Designing a minibinder against a fish beta/gamma crystallin domain

The target is a beta/gamma crystallin 'Greek key' domain-containing protein from the carp family, Cyprinidae, or possibly one domain of it.

Target sequence: MTQGSSHEVKLFERMEYGGQMMALVEDHPNVMDMSQTNQIFSCKVIGGNWLFFIQSNYKGRMYLIRPGEYTRFTEWGGLSARVVSIKRIINN

The starting binder, 68 residues long: PTFDFSQVTNYAQFLEALRELGIDVAGAEITEAEFEQKRRENPDEDDQAIFVLLLQLIEARQARRQQQ

Predicted complex (target, then binder):
């Protein structure tokens, strides 16, 4: 359970927060190690700003995701649901 | 409205990208010389990959300062 973190994001395998959910509180150079999927269709950013990448190790097209609720990937500017690495943006 | 981080090709654009992310530029401690050296050290990496490498360096330096 991810309580007390300044950075938290909930990732959903289907649009409108459907399907299985994965909650992250730290950087992940390859989310497929945890979920067997590289398809994220919706998300809720609970705390902190995040970067989503379409390739592992923070490579490929990158999207900035601020706190909020995103019913589908186009709401964060995504061209597809593909997300393979995820990084926090740590503010001072 | 997504910022195009693949267009970060010089130090001024690097500083603007940090501001877009909400990062305190004054506390980042990346000099123009260091920015240029990171690009020269990684000639096969694209501009966004180099930006991410520098972002990781900033985060490591900030973690060291959390001692107060």
């Amino acid at each position: 359970m991810t309580q007390g973190s300044s950075h938290e994001v909930k990732l959903f395998e289907r649009m409108e927060y459907g399907g299985q959910m994965m909650a992250l509180v730290e950087d992940h150079p390859n989310v497929m190690d945890m979920s067997q999927t590289n398809q994220i269709f919706s998300c809720k950013v609970i705390g902190g700003n995040w970067l989503f990448f379409i390739q592992s190790n923070y490579k490929g097209r990158m999207y900035l995701i601020r706190p909020g609720e995103y019913t589908r990937f186009t709401e964060w500017g995504g061209l597809s649901a593909r997300v393979v690495s995820i990084k926090r943006i740590i503010n001072n | 409205p997504t910022f195009d981080f693949s267009q970060v090709t010089n130090y001024a654009q690097f500083l603007e990208a940090l501001r877009e992310l909400g990062i305190d530029v004054a506390g980042a401690e990346i000099t123009e010389a260091e920015f240029e050296q990171k690009r020269r050290e990684n000639p096969d990496e694209d501009d966004q990959a180099i930006f991410v490498l520098l972002l990781q360096l900033i985060e490591a330096r900030q973690a060291r300062r959390q001692q107060q």

The target's site combines hydrophobic strand residues (Leu51, Phe53, Met62 and Leu64) with a tail running through Ile89, Ile90, Asn91 and Asn92. Its charges include basic Lys59, Arg66 and Lys87, and acidic Asp27.

None of these binders has been made or tested; all structures and binding effects are predictions. Every change is to the binder, and each design is built from, and compared with, the best design so far.

Design 1. Binder Phe5 rests on target Met62, and Leu55 on target Lys87. What's the verdict on Phe5Val + Leu55His?

Result: Unfavourable, with far weaker predicted binding. The binder cannot be placed reliably. A smaller residue at 5 and a more polar one at 55 may each sacrifice hydrophobic contact.

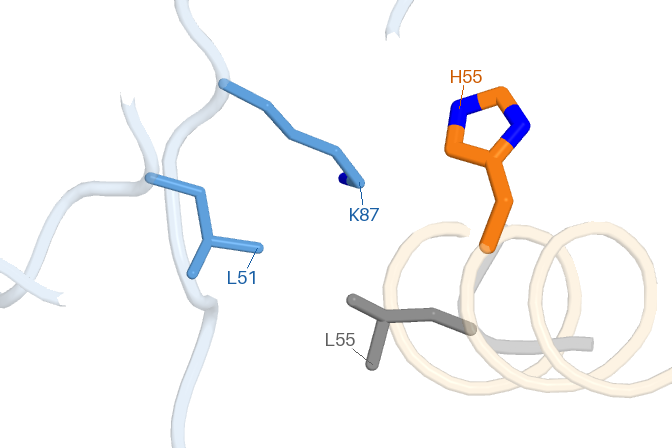
Leu55His laid onto the earlier pose, with the old side chain gray, the new one orange, and target Leu51 and Lys87 blue. The close-ups each come from a single predicted structure, whose polar contacts are dashed; only those that persist from model to model count as bonds in the text.

Design 2. Binder Val52, in helix 3, meets target Phe53, while Phe5 meets target Met62. Does Phe5Leu + Val52Leu help or hurt?

Result: It hurts predicted binding badly, and no dependable pose emerges. Both changes stay hydrophobic, suggesting that shape matters at one or both positions.

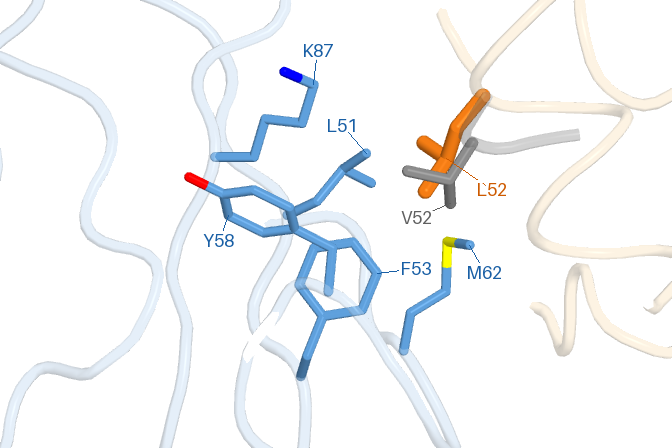
Val52Leu among target Leu51, Phe53, Tyr58, Met62 and Lys87.

Design 3. Binder Glu20 pairs with target Arg66, Ile23 touches target Ile89, and Asp24 has no lasting contact. Binder Glu59 pairs with target Lys87, touches Ile90 and lies near Asp27. Does Glu20Leu + Ile23Thr + Asp24Gly + Glu59Gln enhance binding?

Result: No, it greatly reduces predicted binding and leaves the pose uncertain. Removing two salt bridges and a hydrophobic side chain together may be too costly.

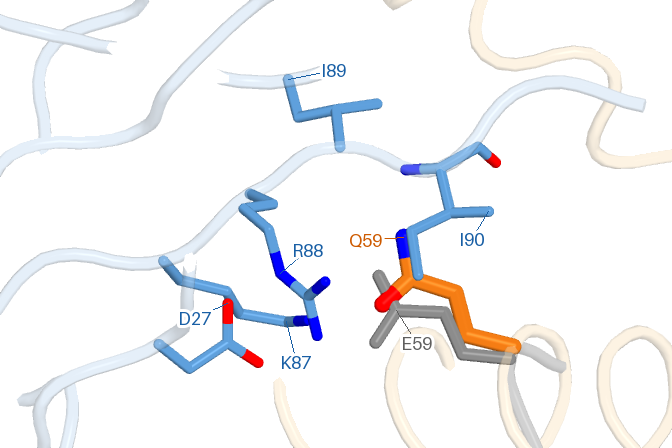
Glu59Gln overlaid on the earlier pose, near target Asp27, Lys87 and Ile90.

Design 4. Binder Leu21, in helix 1, nestles against target Leu64 and Ile89. Does Leu21Val strengthen or weaken the complex?

Result: It weakens the modelled complex, with no reliable placement. The shorter valine may fill this hydrophobic patch less well in the starting binder.

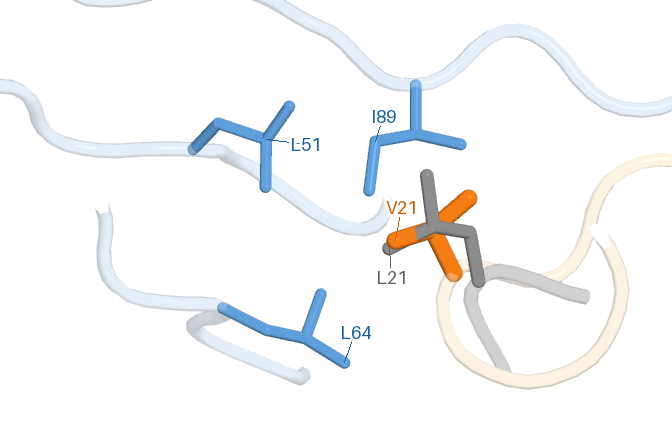
Leu21Val overlaid on the earlier pose, beside target Leu51, Leu64 and Ile89.

Design 5. Binder Gln48 hydrogen-bonds to the target's Gly60 backbone and touches its Met62. Binder Leu55 and Gln62 meet target Lys87 and Asn92 respectively, while Gly27 has no regular partner. Does Gly27Gln + Gln48Leu + Leu55Tyr + Gln62His retain less affinity than the best design so far?

Result: Yes, it is predicted to retain less, and its pose is unresolved. Leucine cannot make glutamine's side-chain hydrogen bond, one possible cause among several.

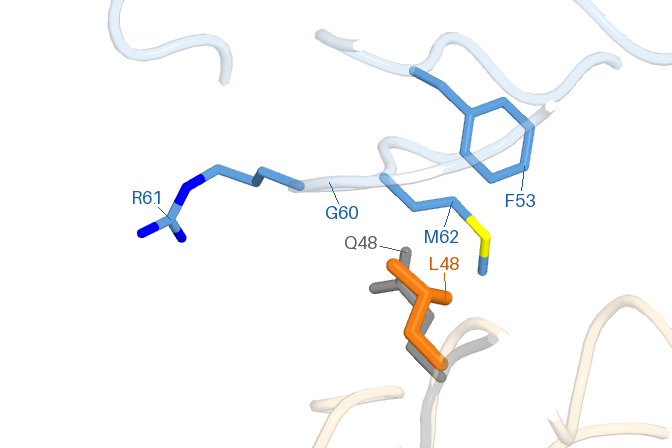
Gln48Leu overlaid on the earlier pose, near target Phe53, Gly60, Arg61 and Met62.

Design 6. Binder Leu21 touches target Leu64 and Ile89, Ile50 has no lasting contact, and Gln56 grazes target Tyr58 and Lys87. Binder Glu59 pairs with target Lys87, beside Ile90 and Asp27. What's the verdict on Leu21Val + Ile50Val + Gln56Asp + Glu59Gln?

Result: Favourable, as predicted binding improves, and all four changes carry forward. Asp56 takes over the salt bridge to target Lys87, though Leu55 loses touch with that lysine. Gln59 still meets target Ile90 without putting a negative charge near Asp27. Val21 keeps both hydrophobic partners and adds a backbone hydrogen bond to target Asn49. Since Leu21Val alone does worse, context matters, and relocating the acid is a plausible source of the gain.

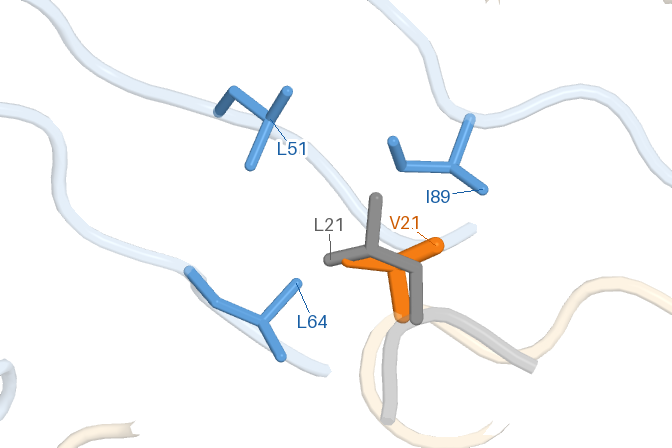
Leu21Val beside target Leu51, Leu64 and Ile89.

Design 7. Binder Pro1 has no regular target partner, and Gln62 now only brushes target Ile90, Asn91 and Asn92. Does Pro1Ser + Gln62Arg help or hurt?

Result: It helps predicted binding, and both changes are kept. Arg62 hydrogen-bonds to target Asn91 and lies against Asn92, while Ser1 stays unengaged. Arginine's reach and hydrogen-bond donors probably suit this polar tail.

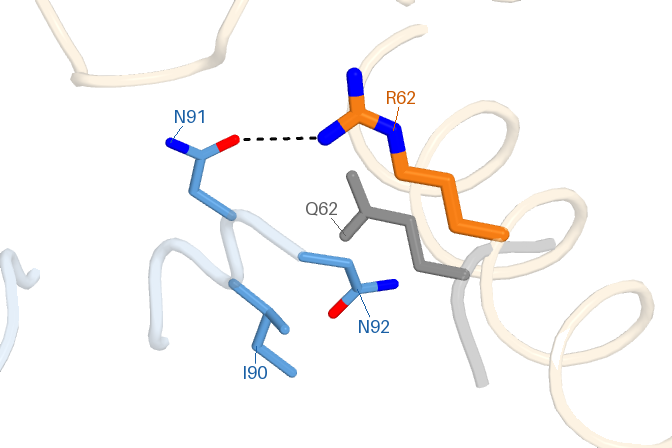
Gln62Arg beside target Ile90, Asn91 and Asn92.

Design 8. Binder Ile58, in helix 3, makes no lasting target contact. Does Ile58Val enhance binding?

Result: Yes, it enhances predicted binding and is kept. Val58 also stays off the target, but binder Leu55 now meets target Ile89, and Arg62 hydrogen-bonds to the target's Asn92 backbone. The smaller side chain may let the helix settle differently.

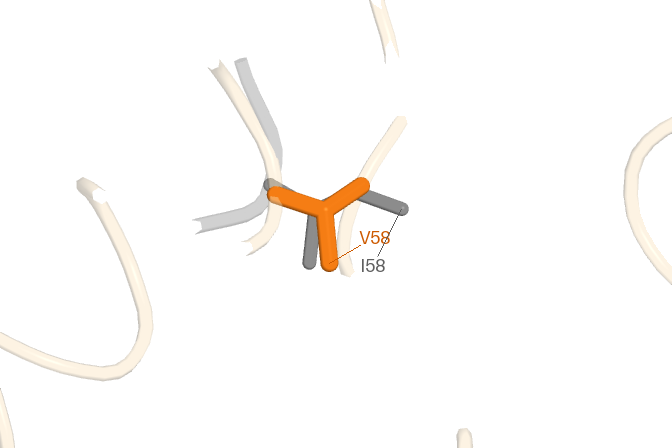
Ile58Val, with no target residue near enough to draw.

Design 9. Binder Gly27 sits in a loop without a target partner, and Ala49 skims target Lys59. Does Gly27Asn + Ala49Thr strengthen or weaken the complex?

Result: Neither, as predicted binding is about the same, and the changes are dropped. Thr49 makes fuller contact with target Lys59, apparently to little effect, and Asn27 finds no partner.

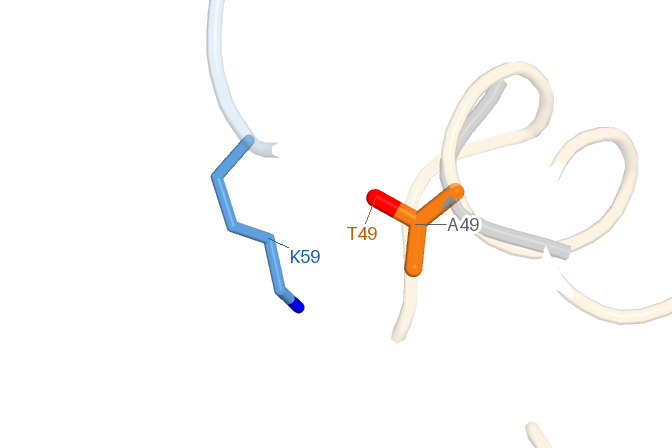
Ala49Thr beside target Lys59.

Design 10. Binder Gln37, in helix 2, is off the interface, and Ala49 still skims target Lys59. Does Gln37Arg + Ala49Thr retain less affinity than the best design so far?

Result: No, predicted affinity is about the same, and neither change is kept. Thr49 again leans on target Lys59, but Arg62 loses its bond to the target's Asn92 backbone, perhaps offsetting any benefit.

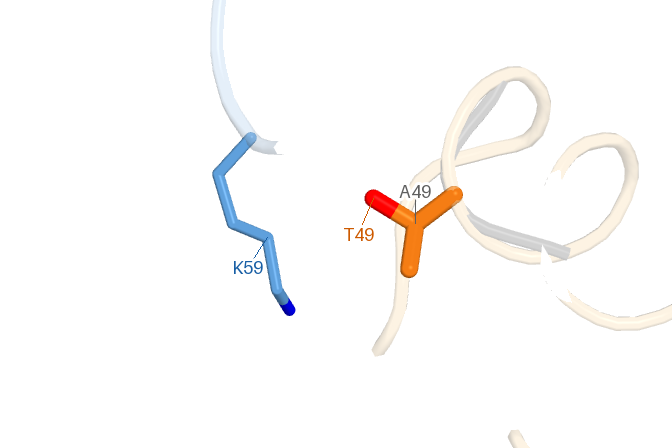
Ala49Thr next to target Lys59.

Design 11. The backbones of binder Gly22 and Asp24 hydrogen-bond to target Asn91. Binder Ala49 grazes target Lys59, and Leu55 touches target Ile89. What's the verdict on Gly22Asn + Asp24Ala + Ala49Met + Leu55Phe?

Result: Unfavourable, with much weaker predicted binding and no trustworthy pose. Replacing glycine may distort the loop, or the bulkier helix residues may crowd the interface.

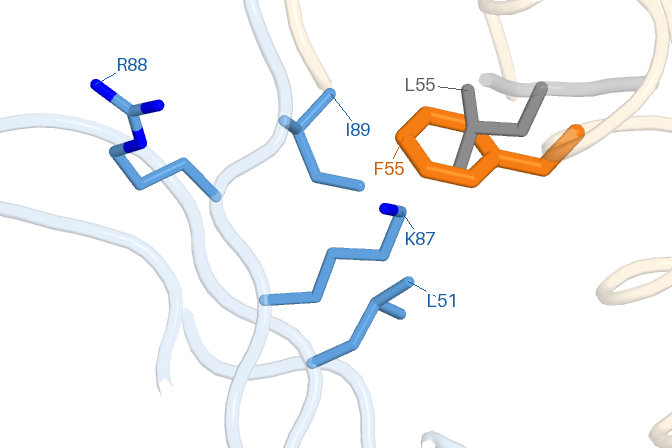
Leu55Phe among target Leu51, Lys87, Arg88 and Ile89.

Design 12. Binder Glu20 holds target Arg66 through a salt bridge and a backbone hydrogen bond. Binder Gln59 bonds to the target backbone at Arg88 and Ile90, and touches its Ile89 and Ile90. Does Glu20Val + Gln59Tyr help or hurt?

Result: Neither, with predicted binding about level, and the changes are set aside. Tyr59 reproduces glutamine's contacts, and Val20 keeps only the backbone bond. Binder Leu55 loses target Ile89, while Arg62 and Gln66 lose hydrogen bonds to target Asn92. The contacts don't explain why these losses cost so little.

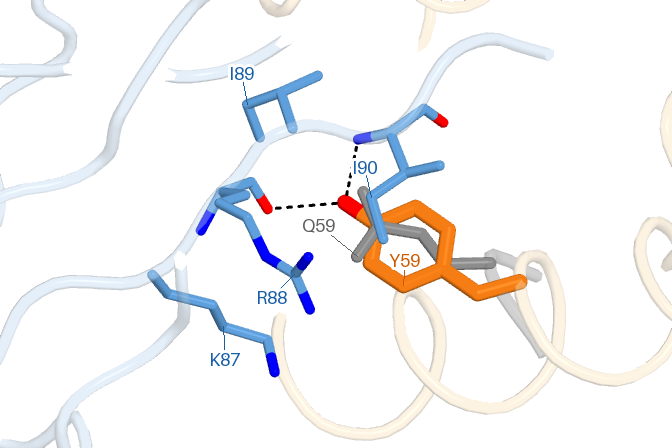
Gln59Tyr beside target Lys87, Arg88, Ile89 and Ile90.

Design 13. Binder Ala17 has no target partner, Ala49 skims target Lys59, Leu55 meets target Ile89, and Gln66 touches and hydrogen-bonds to target Asn92. Does Ala17Gly + Ala49Thr + Leu55Val + Gln66Ala enhance binding?

Result: Yes, it enhances predicted binding, and all four changes carry forward. Thr49 rests on target Lys59, Val55 only brushes target Ile89, and Gly17 and Ala66 are unengaged. Binder Arg62 loses its bond to target Asn92, and Asp56 comes near the like charge of target Asp27. These contacts leave the gain unexplained, especially as Ala49Thr appears in two neutral designs.

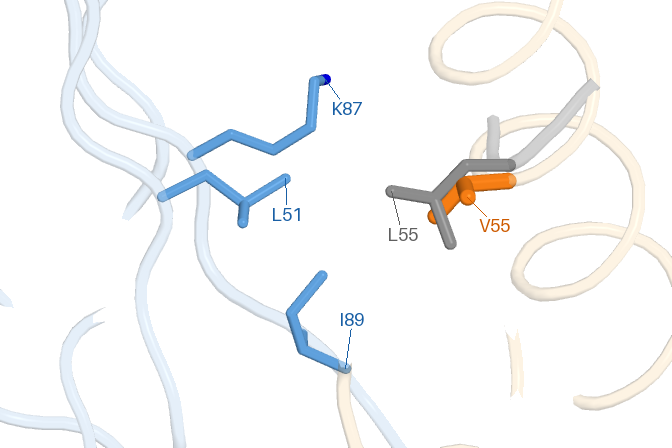
Leu55Val near target Leu51, Lys87 and Ile89.

Design 14. Binder Ile23 lies against target Ile89, and Thr49 against target Lys59. Does Ile23Val + Thr49Ile strengthen or weaken the complex?

Result: It greatly weakens the modelled complex, leaving the placement uncertain. Valine may fall short of target Ile89, or isoleucine may suit the charged Lys59 less well than threonine does.

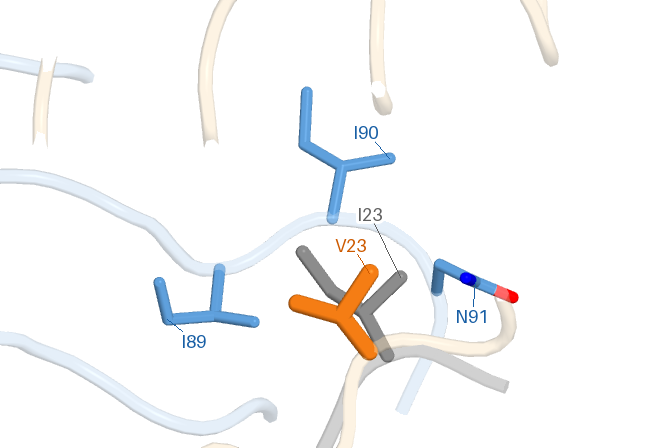
Ile23Val beside target Ile89, Ile90 and Asn91.

Design 15. The binder's Asp24 backbone bonds to target Asn91, and Val52 touches target Phe53 and Lys87. Binder Gln59 lies along target Ile89 and Ile90, bonding to the latter's backbone, while Ala63 has no partner. Does Asp24Lys + Val52Glu + Gln59Phe + Ala63Asn retain less affinity than the best design so far?

Result: Yes, predicted affinity is far lower, with no dependable pose. Burying a glutamate against target Phe53 is a likely cause, particularly as design 12 tolerates an aromatic residue at 59.

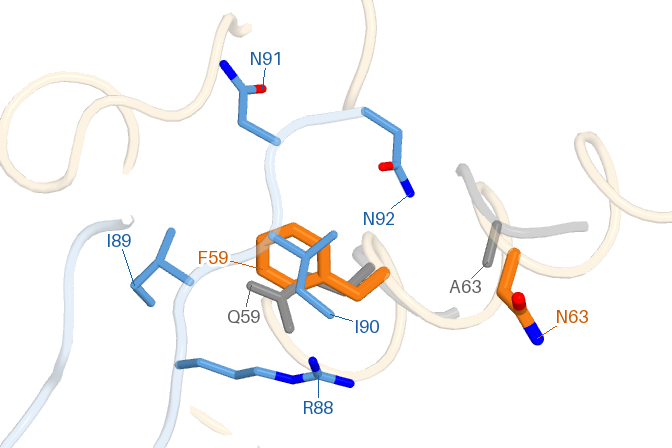
Gln59Phe + Ala63Asn overlaid on the earlier pose, along target Arg88 to Asn92.

Design 16. Binder Phe5 touches target Met62, and Val21 meets target Asn49, Leu64 and Ile89. Binder Glu45 forms a salt bridge with target Lys59, and Gln59 engages target Ile89 and Ile90. What's the verdict on Phe5Thr + Val21Trp + Glu45Asp + Gln59Ile?

Result: Unfavourable, with far weaker predicted binding and an unresolved pose. Tryptophan may be too large, threonine and aspartate may be too short, and isoleucine's side chain cannot hydrogen-bond. These possibilities cannot be separated here.

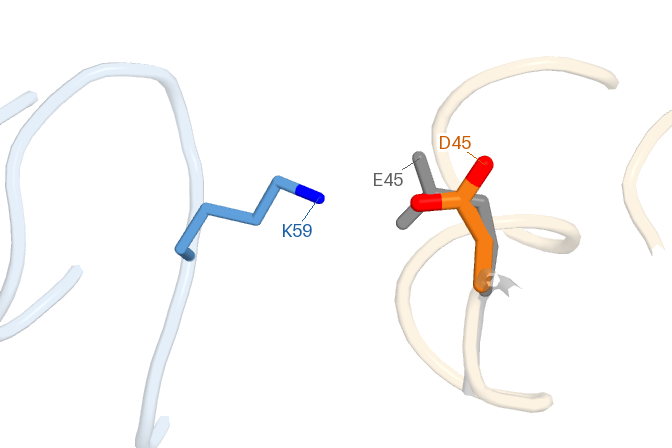
Glu45Asp overlaid on the earlier pose, beside target Lys59.

Design 17. Binder Glu36 is off the interface, and Gln48 engages the target's Gly60 backbone and Met62. Binder Thr49 rests on target Lys59, and Val55 brushes target Ile89. Does Glu36Asp + Gln48Lys + Thr49Ala + Val55Leu help or hurt?

Result: It hurts predicted binding badly. Lys48 keeps glutamine's contacts, Ala49 loses target Lys59, and Leu55 only grazes target Leu51, Lys87 and Ile89. Binder Asp56 is no longer near target Asp27. Undoing half of design 13 may contribute, as may placing a positive charge near target Lys59 and Arg61.

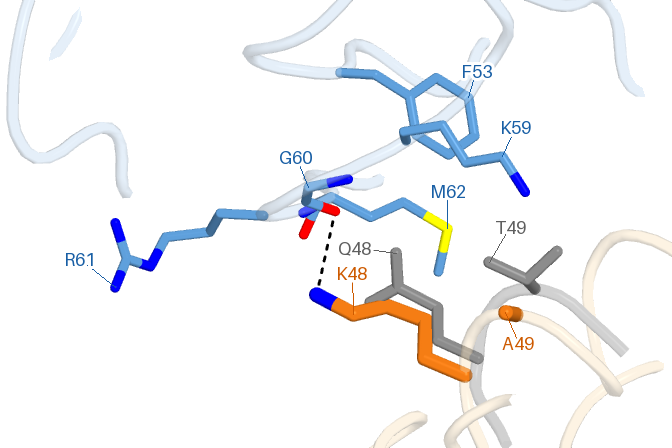
Gln48Lys + Thr49Ala near target Phe53, Lys59, Gly60, Arg61 and Met62.

Design 18. Binder Val52 sits against target Phe53 and Lys87, and Ala63 has no regular partner. Does Val52Met + Ala63Arg enhance binding?

Result: No, it sharply reduces predicted binding. Yet Met52 adds target Leu51 and Met62 to valine's partners, Arg63 skims target Ile90, and Thr49 gains a hydrogen bond to target Lys59. The contacts alone don't explain the loss, although design 2 also suggests that position 52 has little spare room.

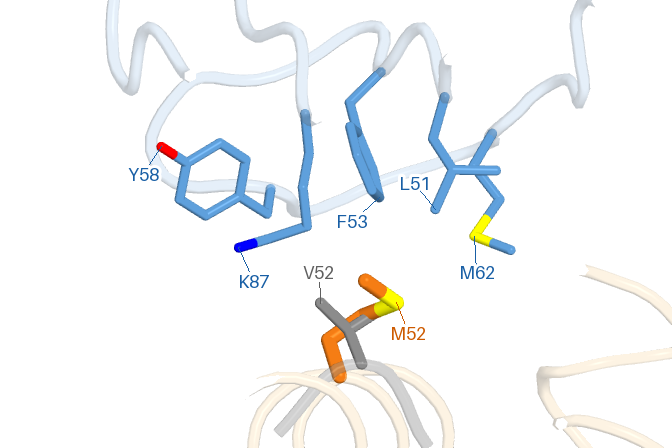
Val52Met among target Leu51, Phe53, Tyr58, Met62 and Lys87.

The best overall is design 13, predicted to bind far better than the start, with a confidently modelled interface. It carries Pro1Ser + Ala17Gly + Leu21Val + Ala49Thr + Ile50Val + Leu55Val + Gln56Asp + Ile58Val + Glu59Gln + Gln62Arg + Gln66Ala.

Final sequence: STFDFSQVTNYAQFLEGLREVGIDVAGAEITEAEFEQKRRENPDEDDQTVFVLLVDLVQARRARRAQQ

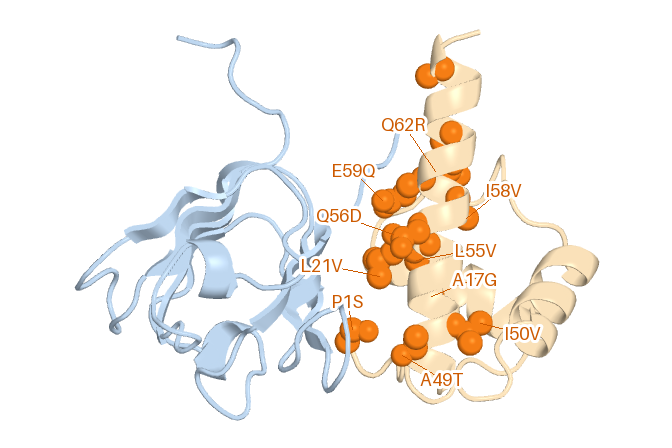
The final complex, with the target pale blue, the binder pale orange, and side chains that differ from the start as orange spheres.

So what does this target want? The predictions favour closely fitted hydrophobic side chains: binder Phe5 on target Met62, Val21 on target Leu64 and Ile89, Ile23 on that same Ile89, and a compact Val52 on target Phe53. Val21 is favoured only alongside other changes, whereas Val58 helps as a single change, from outside the interface.

Around that centre, the predictions favour acids at binder positions 45 and 56, facing target Lys59 and Lys87. The salt bridge from Glu20 to target Arg66 appears dispensable. Neutral hydrogen-bonding side chains at binder positions 48 and 59 suit the target's exposed backbone, while Arg62 and the loop backbone at 22 and 24 hold target Asn91.

The predictions argue against shrinking binder Phe5 or Ile23, enlarging or charging Val52, replacing Gln48, or putting aromatic rings at 21 or 55. Each warning comes from designs with several changes, so the blame on any one position remains an inference.